Researcher: The target is a DUF4248 domain-containing protein from Bacteroides: MNERKIAQEGYVINGFKPFSQLAMEYFPGNPGIDLSRKRMRERIDEDLALAAKLSALGYTSHTTYLSPKMQEIIVLYLGPPYIVVPHIYLTLFDEKKL

The starting antibody Fv, numbered sequentially along its heavy (H:) and light (L:) chains, is: VH: QVQLQESGPGLVKPSETLSLTCTVSGFSISKQDLHWVRQAPGKGLEWLGVIINIDITAYNTPFTSRLTISVDTSKNQFSLKLSSVTAADTAVYYCARDHMNAFDHWGQGTLVTVSS VL: EIVLTQSPDFQSVTPKEKVTITCRASQSRIRNLHWYQQKPDQSPKLLIKHTSTLHSGIPSRFSGSGSGTDFTLTINSLEAEDAATYYCQQNSKSDWTFGQGTKLEIK

Modelled complex:
């Protein structure tokens, strides 16, 4: 079964994070940081409950740094921007060990 | 023990206002987002509206002019008022708790019949 | 304004068989897709949240998948207690909508 993403001990919230850094994590591979930021603000705005909870913590469209609580709310609503998948433990040839 | 319980009159006359209350236990309504959903007899589920952070409301488009959702935090209750009802508003009305955009707990539902 | 269309509307099924229910969105802008089970005279119960995450307490025979406009709920080995009506539900901005439902009965 590959219907669930493997839970991910590799994503850590530690201190304030630049909004642009978080945006690049959720929307990598864009030609520039401005597009990643635009996509991330749009994603937040597309979720009324997420936007409202961030606003209650002081988030605005001009926010450049995210508090740990803002980051936590984002991850709870969207999931983490990446997971760490141990290659050896996810091969189907070793199913009995998992 | 998260529980939601709908209450209110089971019979409402046409053109009057349908008024329901959802009493919540096992959590504080100030910490959760809460929805009203209804189901006409033999029909599917229809989303009516939500209250978020106890002060931000959103309503399904056909109901915008007739629907009001409000909270009473001291009683741990939120309420629905639907004005100018017709027979088309006959349905089972559910309150539901929203957790990260999914409805993880529902009340038992209460049937409201609109009839003269 | 997003319409969710489920298929089929009704299906008569045999225990132990695999059942697939589809949900198609009228627009690709949906961000959250969930599945609910409703037995006769009961409230809906959350099965799958966020396309593929099994809700706590739900048997592993249930699974969800999909992206864009096309989503599926799968029951891998149907049990008699799975006879129910199933609804998909989405939200985007202030737009929460349900599919029309799929009723499963046991043969």
């Amino acid at each position: 079964m590959n219907e669930r993403k493997i839970a991910q001990e590799g994503y850590v919230i530690n201190g304030f994070k630049p909004f642009s850094q978080l945006a690049m994590e959720y929307f990598p591979g864009n030609p520039g940081i401005d597009l990643s930021r635009k996509r991330m603000r749009e994603r937040i705005d597309e979720d009324l409950a997420l936007a409202a909870k961030l606003s209650a913590l002081g988030y605005t469209s001009h926010t450049t740094y995210l508090s740990p609580k803002m980051q936590e709310i984002i991850v709870l609503y969207l999931g983490p921007p990446y997971i760490v998948v141990p290659h050896i433990y996810l091969t189907l040839f070793d199913e009995k060990k998992l | 023990q998260v529980q939601l319980q709908e209450s209110g009159p089971g019979l409402v006359k046409p053109s009057e206002t349908l008024s329901l209350t959802c009493t919540v236990s096992g959590f504080s309504i100030s910490k959760q987002d809460l929805h009203w959903v209804r189901q006409a007899p033999g029909k599917g589920l229809e989303w009516l509206g939500v209250i978020i952070n106890i002060d931000i409301t959103a309503y399904n488009t056909p109901f915008t002019s007739r629907l009001t959702i409000s909270v009473d935090t001291s009683k741990n209750q939120f309420s629905l008022k639907l004005s100018s009802v017709t027979a088309a508003d006959t349905a089972v009305y559910y309150c539901a708790r929203d957790h990260m955009n999914a409805f993880d707990h529902w009340g038992q539902g209460t049937l409201v019949t609109v009839s003269s | 304004e997003i319409v969710l269309t489920q298929s089929p509307d009704f299906q008569s099924v045999t225990p132990k068989e695999k059942v697939t229910i589809t949900c198609r969105a009228s627009q690709s802008r949906i961000r959250n897709l969930h599945w609910y089970q409703q037995k006769p005279d009961q409230s809906p119960k959350l099965l799958i949240k966020h396309t593929s995450t099994l809700h706590s307490g739900i048997p592993s025979r249930f699974s969800g998948s999909g992206s864009g406009t096309d989503f599926t709920l799968t029951i891998n080995s149907l049990e008699a207690e799975d006879a129910a009506t199933y609804y998909c539900q989405q939200n985007s901005k202030s737009d929460w909508t349900f599919g029309q439902g799929t009723k499963l009965e046991i043969k």

Modeller: Every structure and outcome here is a computer prediction, not a measurement.

Researcher: What does L:isoleucine 30 to histidine do?

Modeller: L:Ile30 has no consistent partner on the target. Predicted affinity is higher with histidine, making this design the incumbent. L:His30 rests against the target's Arg43 and hydrogen-bonds to its Glu46, so a polar ring probably suits this charged patch better.

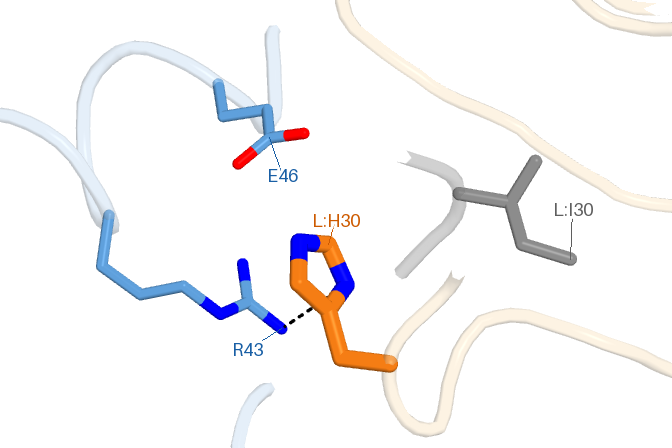
L:isoleucine 30 to histidine, with the old side chain gray, the new one orange, and target Arg43 and Glu46 blue. Throughout, dashed lines are the polar contacts of just the one model drawn; the description keeps to bonds found in a majority of the models.

Researcher: And H:asparagine 101 to glutamine?

Modeller: H:Asn101 hydrogen-bonds to target Asp47 and leans on Tyr77. The mutation is predicted to destabilize the complex severely. No reliable pose emerges, but the extra methylene may misplace the amide in these surroundings.

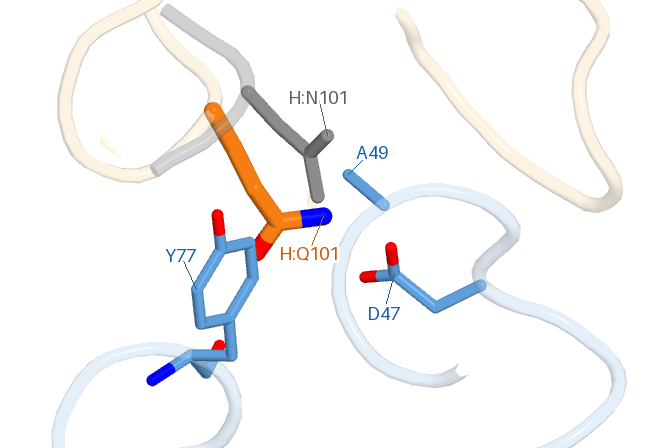
H:asparagine 101 to glutamine, with target Asp47, Ala49 and Tyr77.

Researcher: Suppose that mutation comes with L:serine 92 to asparagine?

Modeller: L:Ser92 only grazes target Glu46, while H:Asn101 holds Asp47 and Tyr77. Predicted binding is weaker than the incumbent's. In a shifted pose, H:Gln101 bonds to the target's Leu76 backbone and L:Asn92 to Arg43. Losses elsewhere, including L:Arg29's salt bridge to Glu46, may outweigh those gains.

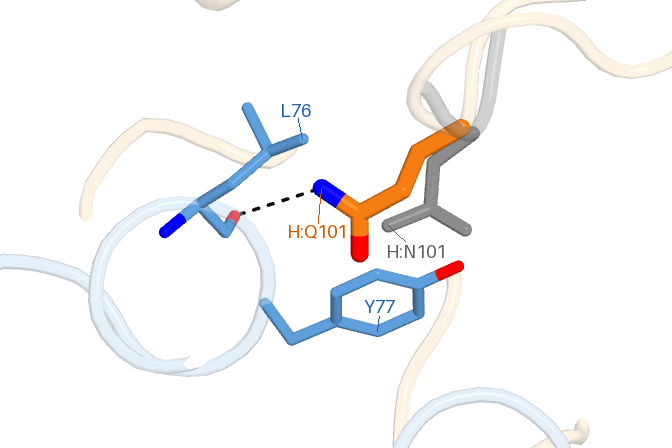
H:asparagine 101 to glutamine, with target Leu76 and Tyr77.

Researcher: What about L:serine 92 to asparagine alone?

Modeller: The serine has just that marginal contact with target Glu46. The mutation is predicted to be tolerated, without benefit, so the incumbent stays. Asparagine likewise only brushes Glu46, apparently adding nothing.

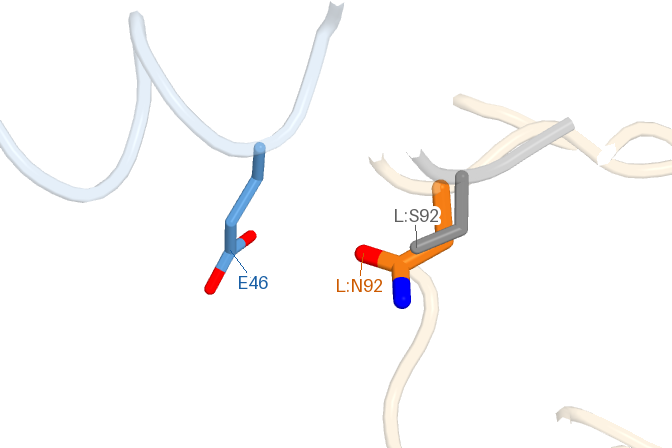
L:serine 92 to asparagine, beside target Glu46.

Researcher: How do L:histidine 30 to glycine and L:arginine 31 to tyrosine fare together?

Modeller: L:His30 engages target Arg43 and Glu46, while L:Arg31 hydrogen-bonds to the backbone of Tyr77 and Leu78. Predicted affinity is lower. Neither replacement keeps a lasting contact, which probably explains the drop, though their shares cannot be separated.

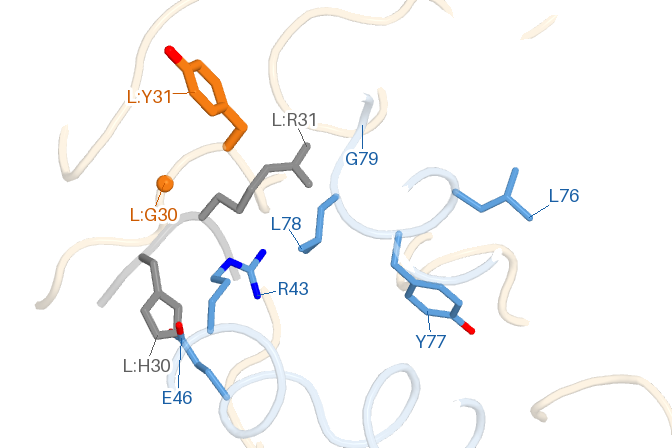
L:histidine 30 to glycine and L:arginine 31 to tyrosine, with target Arg43, Glu46, Tyr77 and Leu78.

Researcher: And H:asparagine 53 to leucine with L:asparagine 91 to isoleucine?

Modeller: H:Asn53 bonds to the target's Ala52 backbone, and L:Asn91 skims Asp47. The pair is predicted to be damaging. H:Leu53 lies against target Lys53, L:Ile91 finds no regular partner, and L:His30 leaves Arg43. Trading amides for hydrocarbons may cost useful polar contacts, despite new backbone bonds elsewhere.

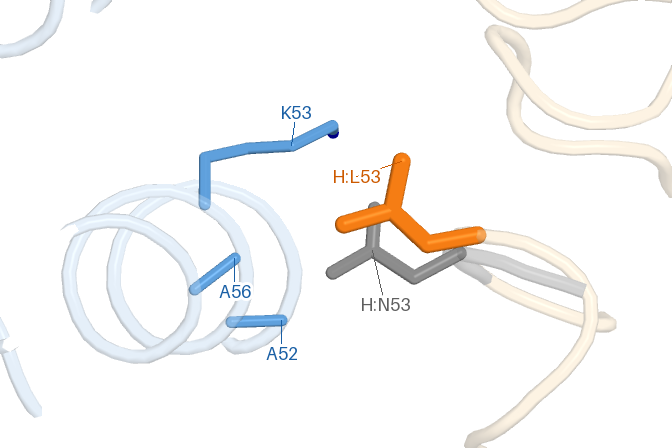
H:asparagine 53 to leucine, with target Ala52, Lys53 and Ala56.

Researcher: What happens with L:arginine 29 to alanine?

Modeller: L:Arg29 forms a salt bridge with target Glu46. Predicted binding is far weaker, with no trustworthy pose. Alanine has neither the charge nor the reach, suggesting that this arrangement depends on the arginine.

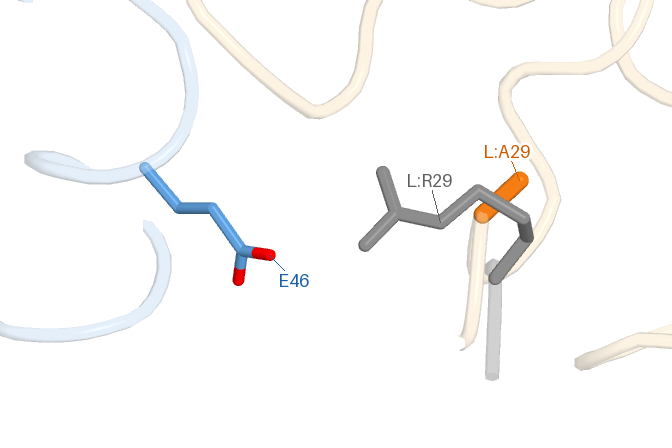
L:arginine 29 to alanine, with target Glu46.

Researcher: What of the round pairing H:asparagine 53 to tyrosine with L:lysine 93 to tryptophan?

Modeller: H:Asn53 bonds to target Ala52, while L:Lys93 lies against Glu46, their backbones hydrogen-bonded. These mutations are predicted to be highly damaging. Either bulky ring might crowd the interface, but the pose is too uncertain to tell.

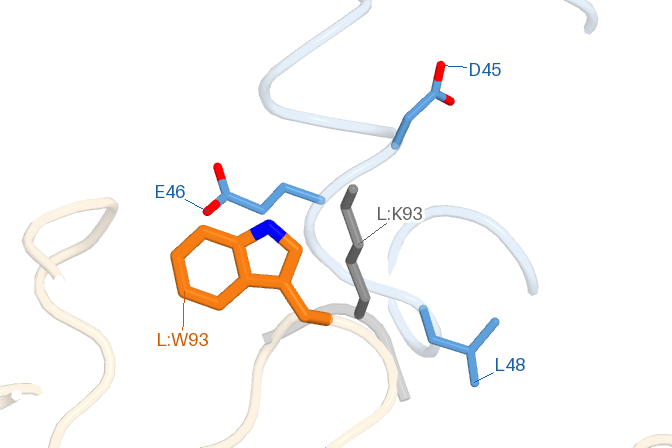
L:lysine 93 to tryptophan, with target Asp45, Glu46 and Leu48.

Researcher: And L:asparagine 32 to lysine?

Modeller: L:Asn32 hydrogen-bonds to target Asp47. Predicted affinity is essentially unchanged, and asparagine stays. Lysine makes a salt bridge with Asp47 and bonds to the Glu46 backbone, but the cost of stripping water from its charge may cancel the gain.

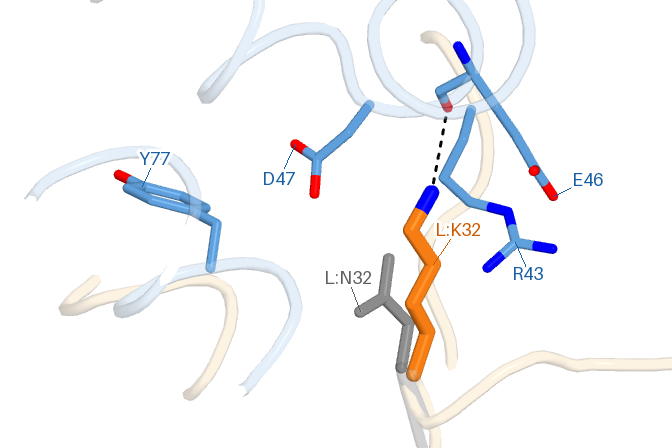
L:asparagine 32 to lysine, with target Arg43, Glu46, Asp47 and Tyr77.

Researcher: How about L:tryptophan 96 to leucine?

Modeller: L:Trp96 sits against target Leu48. The mutation is predicted to destabilize the complex greatly, leaving no dependable pose. Although still hydrophobic, leucine probably cannot fill the space of the broad indole ring.

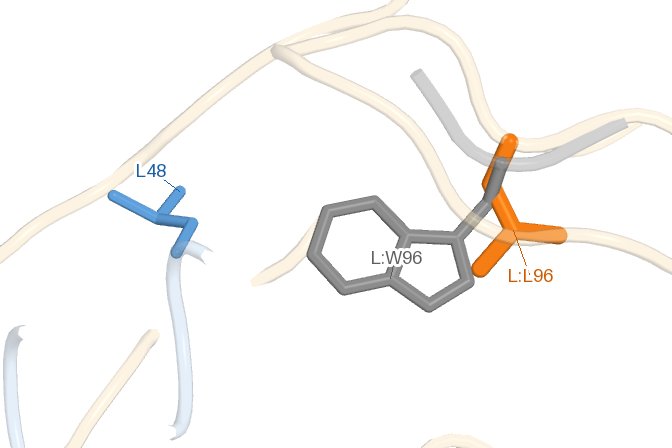
L:tryptophan 96 to leucine, with target Leu48.

Researcher: And L:serine 94 to methionine?

Modeller: L:Ser94 makes only glancing contact with target Leu48. Predicted affinity is much lower. There is no clear pose to explain why, though a long side chain may not fit here.

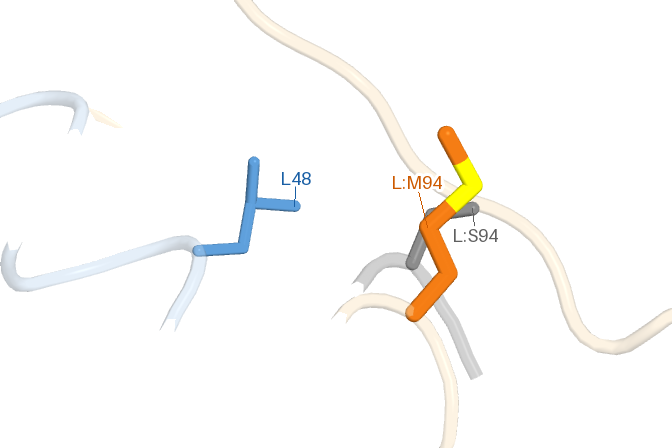
L:serine 94 to methionine, with target Leu48.

Researcher: What comes of L:arginine 31 to tyrosine plus L:lysine 93 to arginine?

Modeller: The original residues bond to the target backbone, L:Arg31 at Tyr77 and Leu78, L:Lys93 at Glu46. Predicted binding is weaker. The pose moves and L:Tyr31 is disengaged, while L:Arg93 forms a salt bridge with Glu46 but approaches the target's positive Arg43. Repulsion and lost bonds, including H:Asn101's to Asp47, may both contribute.

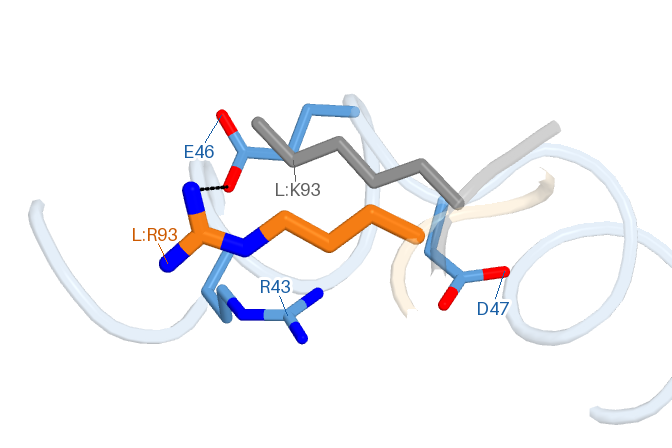
L:lysine 93 to arginine, with target Arg43, Glu46 and Asp47.

Researcher: And H:asparagine 101 to glutamine with L:asparagine 91 to glutamate?

Modeller: H:Asn101 contacts target Asp47 and Tyr77, and L:Asn91 just reaches Asp47. The pair is predicted to stabilize the complex, and both join the incumbent. In a shifted pose, both touch Tyr77, with H:Gln101 bonding to its backbone. H:Met100 gains target Lys53 and Ile73, while L:Arg29's salt bridge and H:Asn53's bond disappear. Since glutamine alone fares badly, glutamate seems to enable a different fit, despite sitting near the negative Asp47.

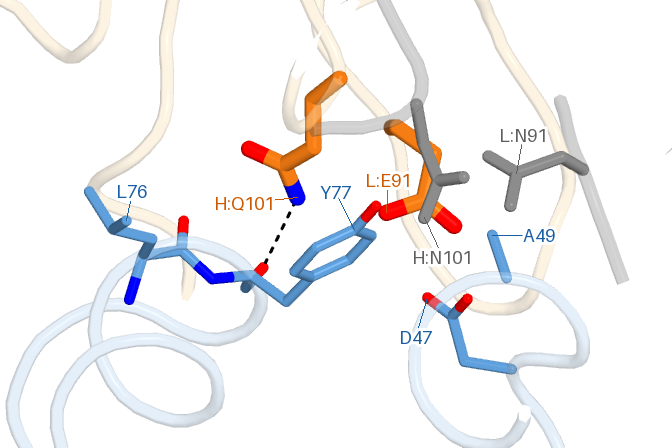
H:asparagine 101 to glutamine and L:asparagine 91 to glutamate, with target Asp47, Ala49, Leu76 and Tyr77.

Researcher: What does H:isoleucine 56 to leucine do?

Modeller: H:Ile56 now rests on target Leu48. Predicted affinity is lower, so isoleucine stays. Leucine keeps that contact, but H:Met100 loses target Tyr77, perhaps because the different branching nudges the fit.

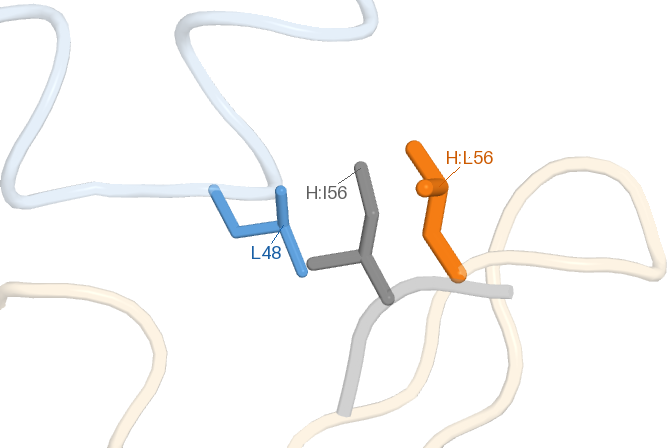
H:isoleucine 56 to leucine, beside target Leu48.

Researcher: And L:arginine 31 to methionine?

Modeller: In the incumbent, L:Arg31 lies against target Pro80. Predicted binding is far stronger, and the mutation is kept. L:Met31 pairs backbone to backbone with target Leu78, and L:His30 gains hydrogen bonds with Tyr26 and Arg43. A flexible, uncharged side chain may let the loop settle better, outweighing contacts lost elsewhere.

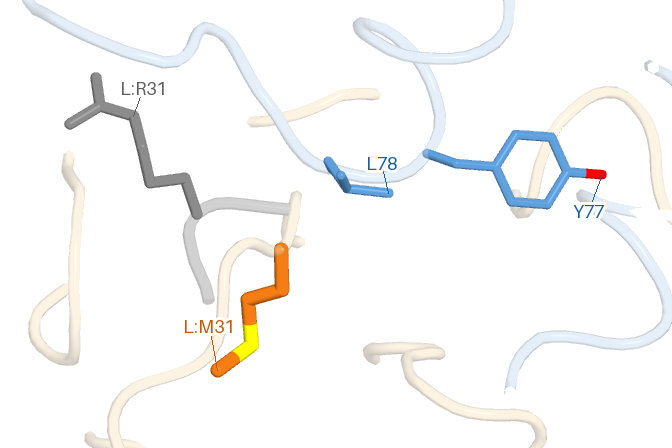
L:arginine 31 to methionine, with target Tyr77 and Leu78.

Researcher: Which design is best overall?

Modeller: The one carrying L:His30, L:Met31, L:Glu91 and H:Gln101, with predicted affinity far higher than at the start: VH: QVQLQESGPGLVKPSETLSLTCTVSGFSISKQDLHWVRQAPGKGLEWLGVIINIDITAYNTPFTSRLTISVDTSKNQFSLKLSSVTAADTAVYYCARDHMQAFDHWGQGTLVTVSS VL: EIVLTQSPDFQSVTPKEKVTITCRASQSRHMNLHWYQQKPDQSPKLLIKHTSTLHSGIPSRFSGSGSGTDFTLTINSLEAEDAATYYCQQESKSDWTFGQGTKLEIK

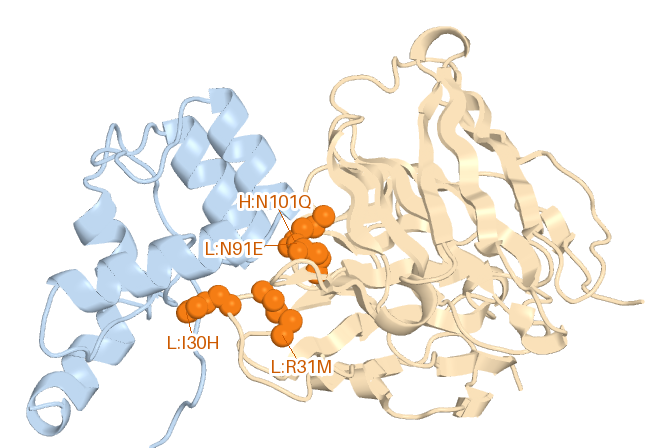
The final complex, with the target pale blue, the binder pale orange and the mutated side chains as orange spheres.

Researcher: What does this target want from a binder?

Modeller: The predictions favor hydrophobic contacts supported by salt bridges. H:Ile52 and the large L:Trp96 cover the target's Leu48 and Ala49 patch, H:Met100 meets Ile73 and Leu76, H:Asp33 pairs with Lys53, and L:Lys93 with Glu46.

They also favor hydrogen bonds to the target backbone, with a polar ring at L:30, a flexible neutral residue at L:31, an amide at L:32 and a small serine at L:94. Glutamine at H:101 is favored only alongside L:Glu91.

They argue against shrinking L:Trp96, enlarging L:Ser94, rebranching H:Ile56 or, at least in the earlier pose, removing L:Arg29. Tyrosine at L:31 and replacements for H:Asn53 or L:Lys93 also look unfavorable, though that evidence comes only from paired mutations.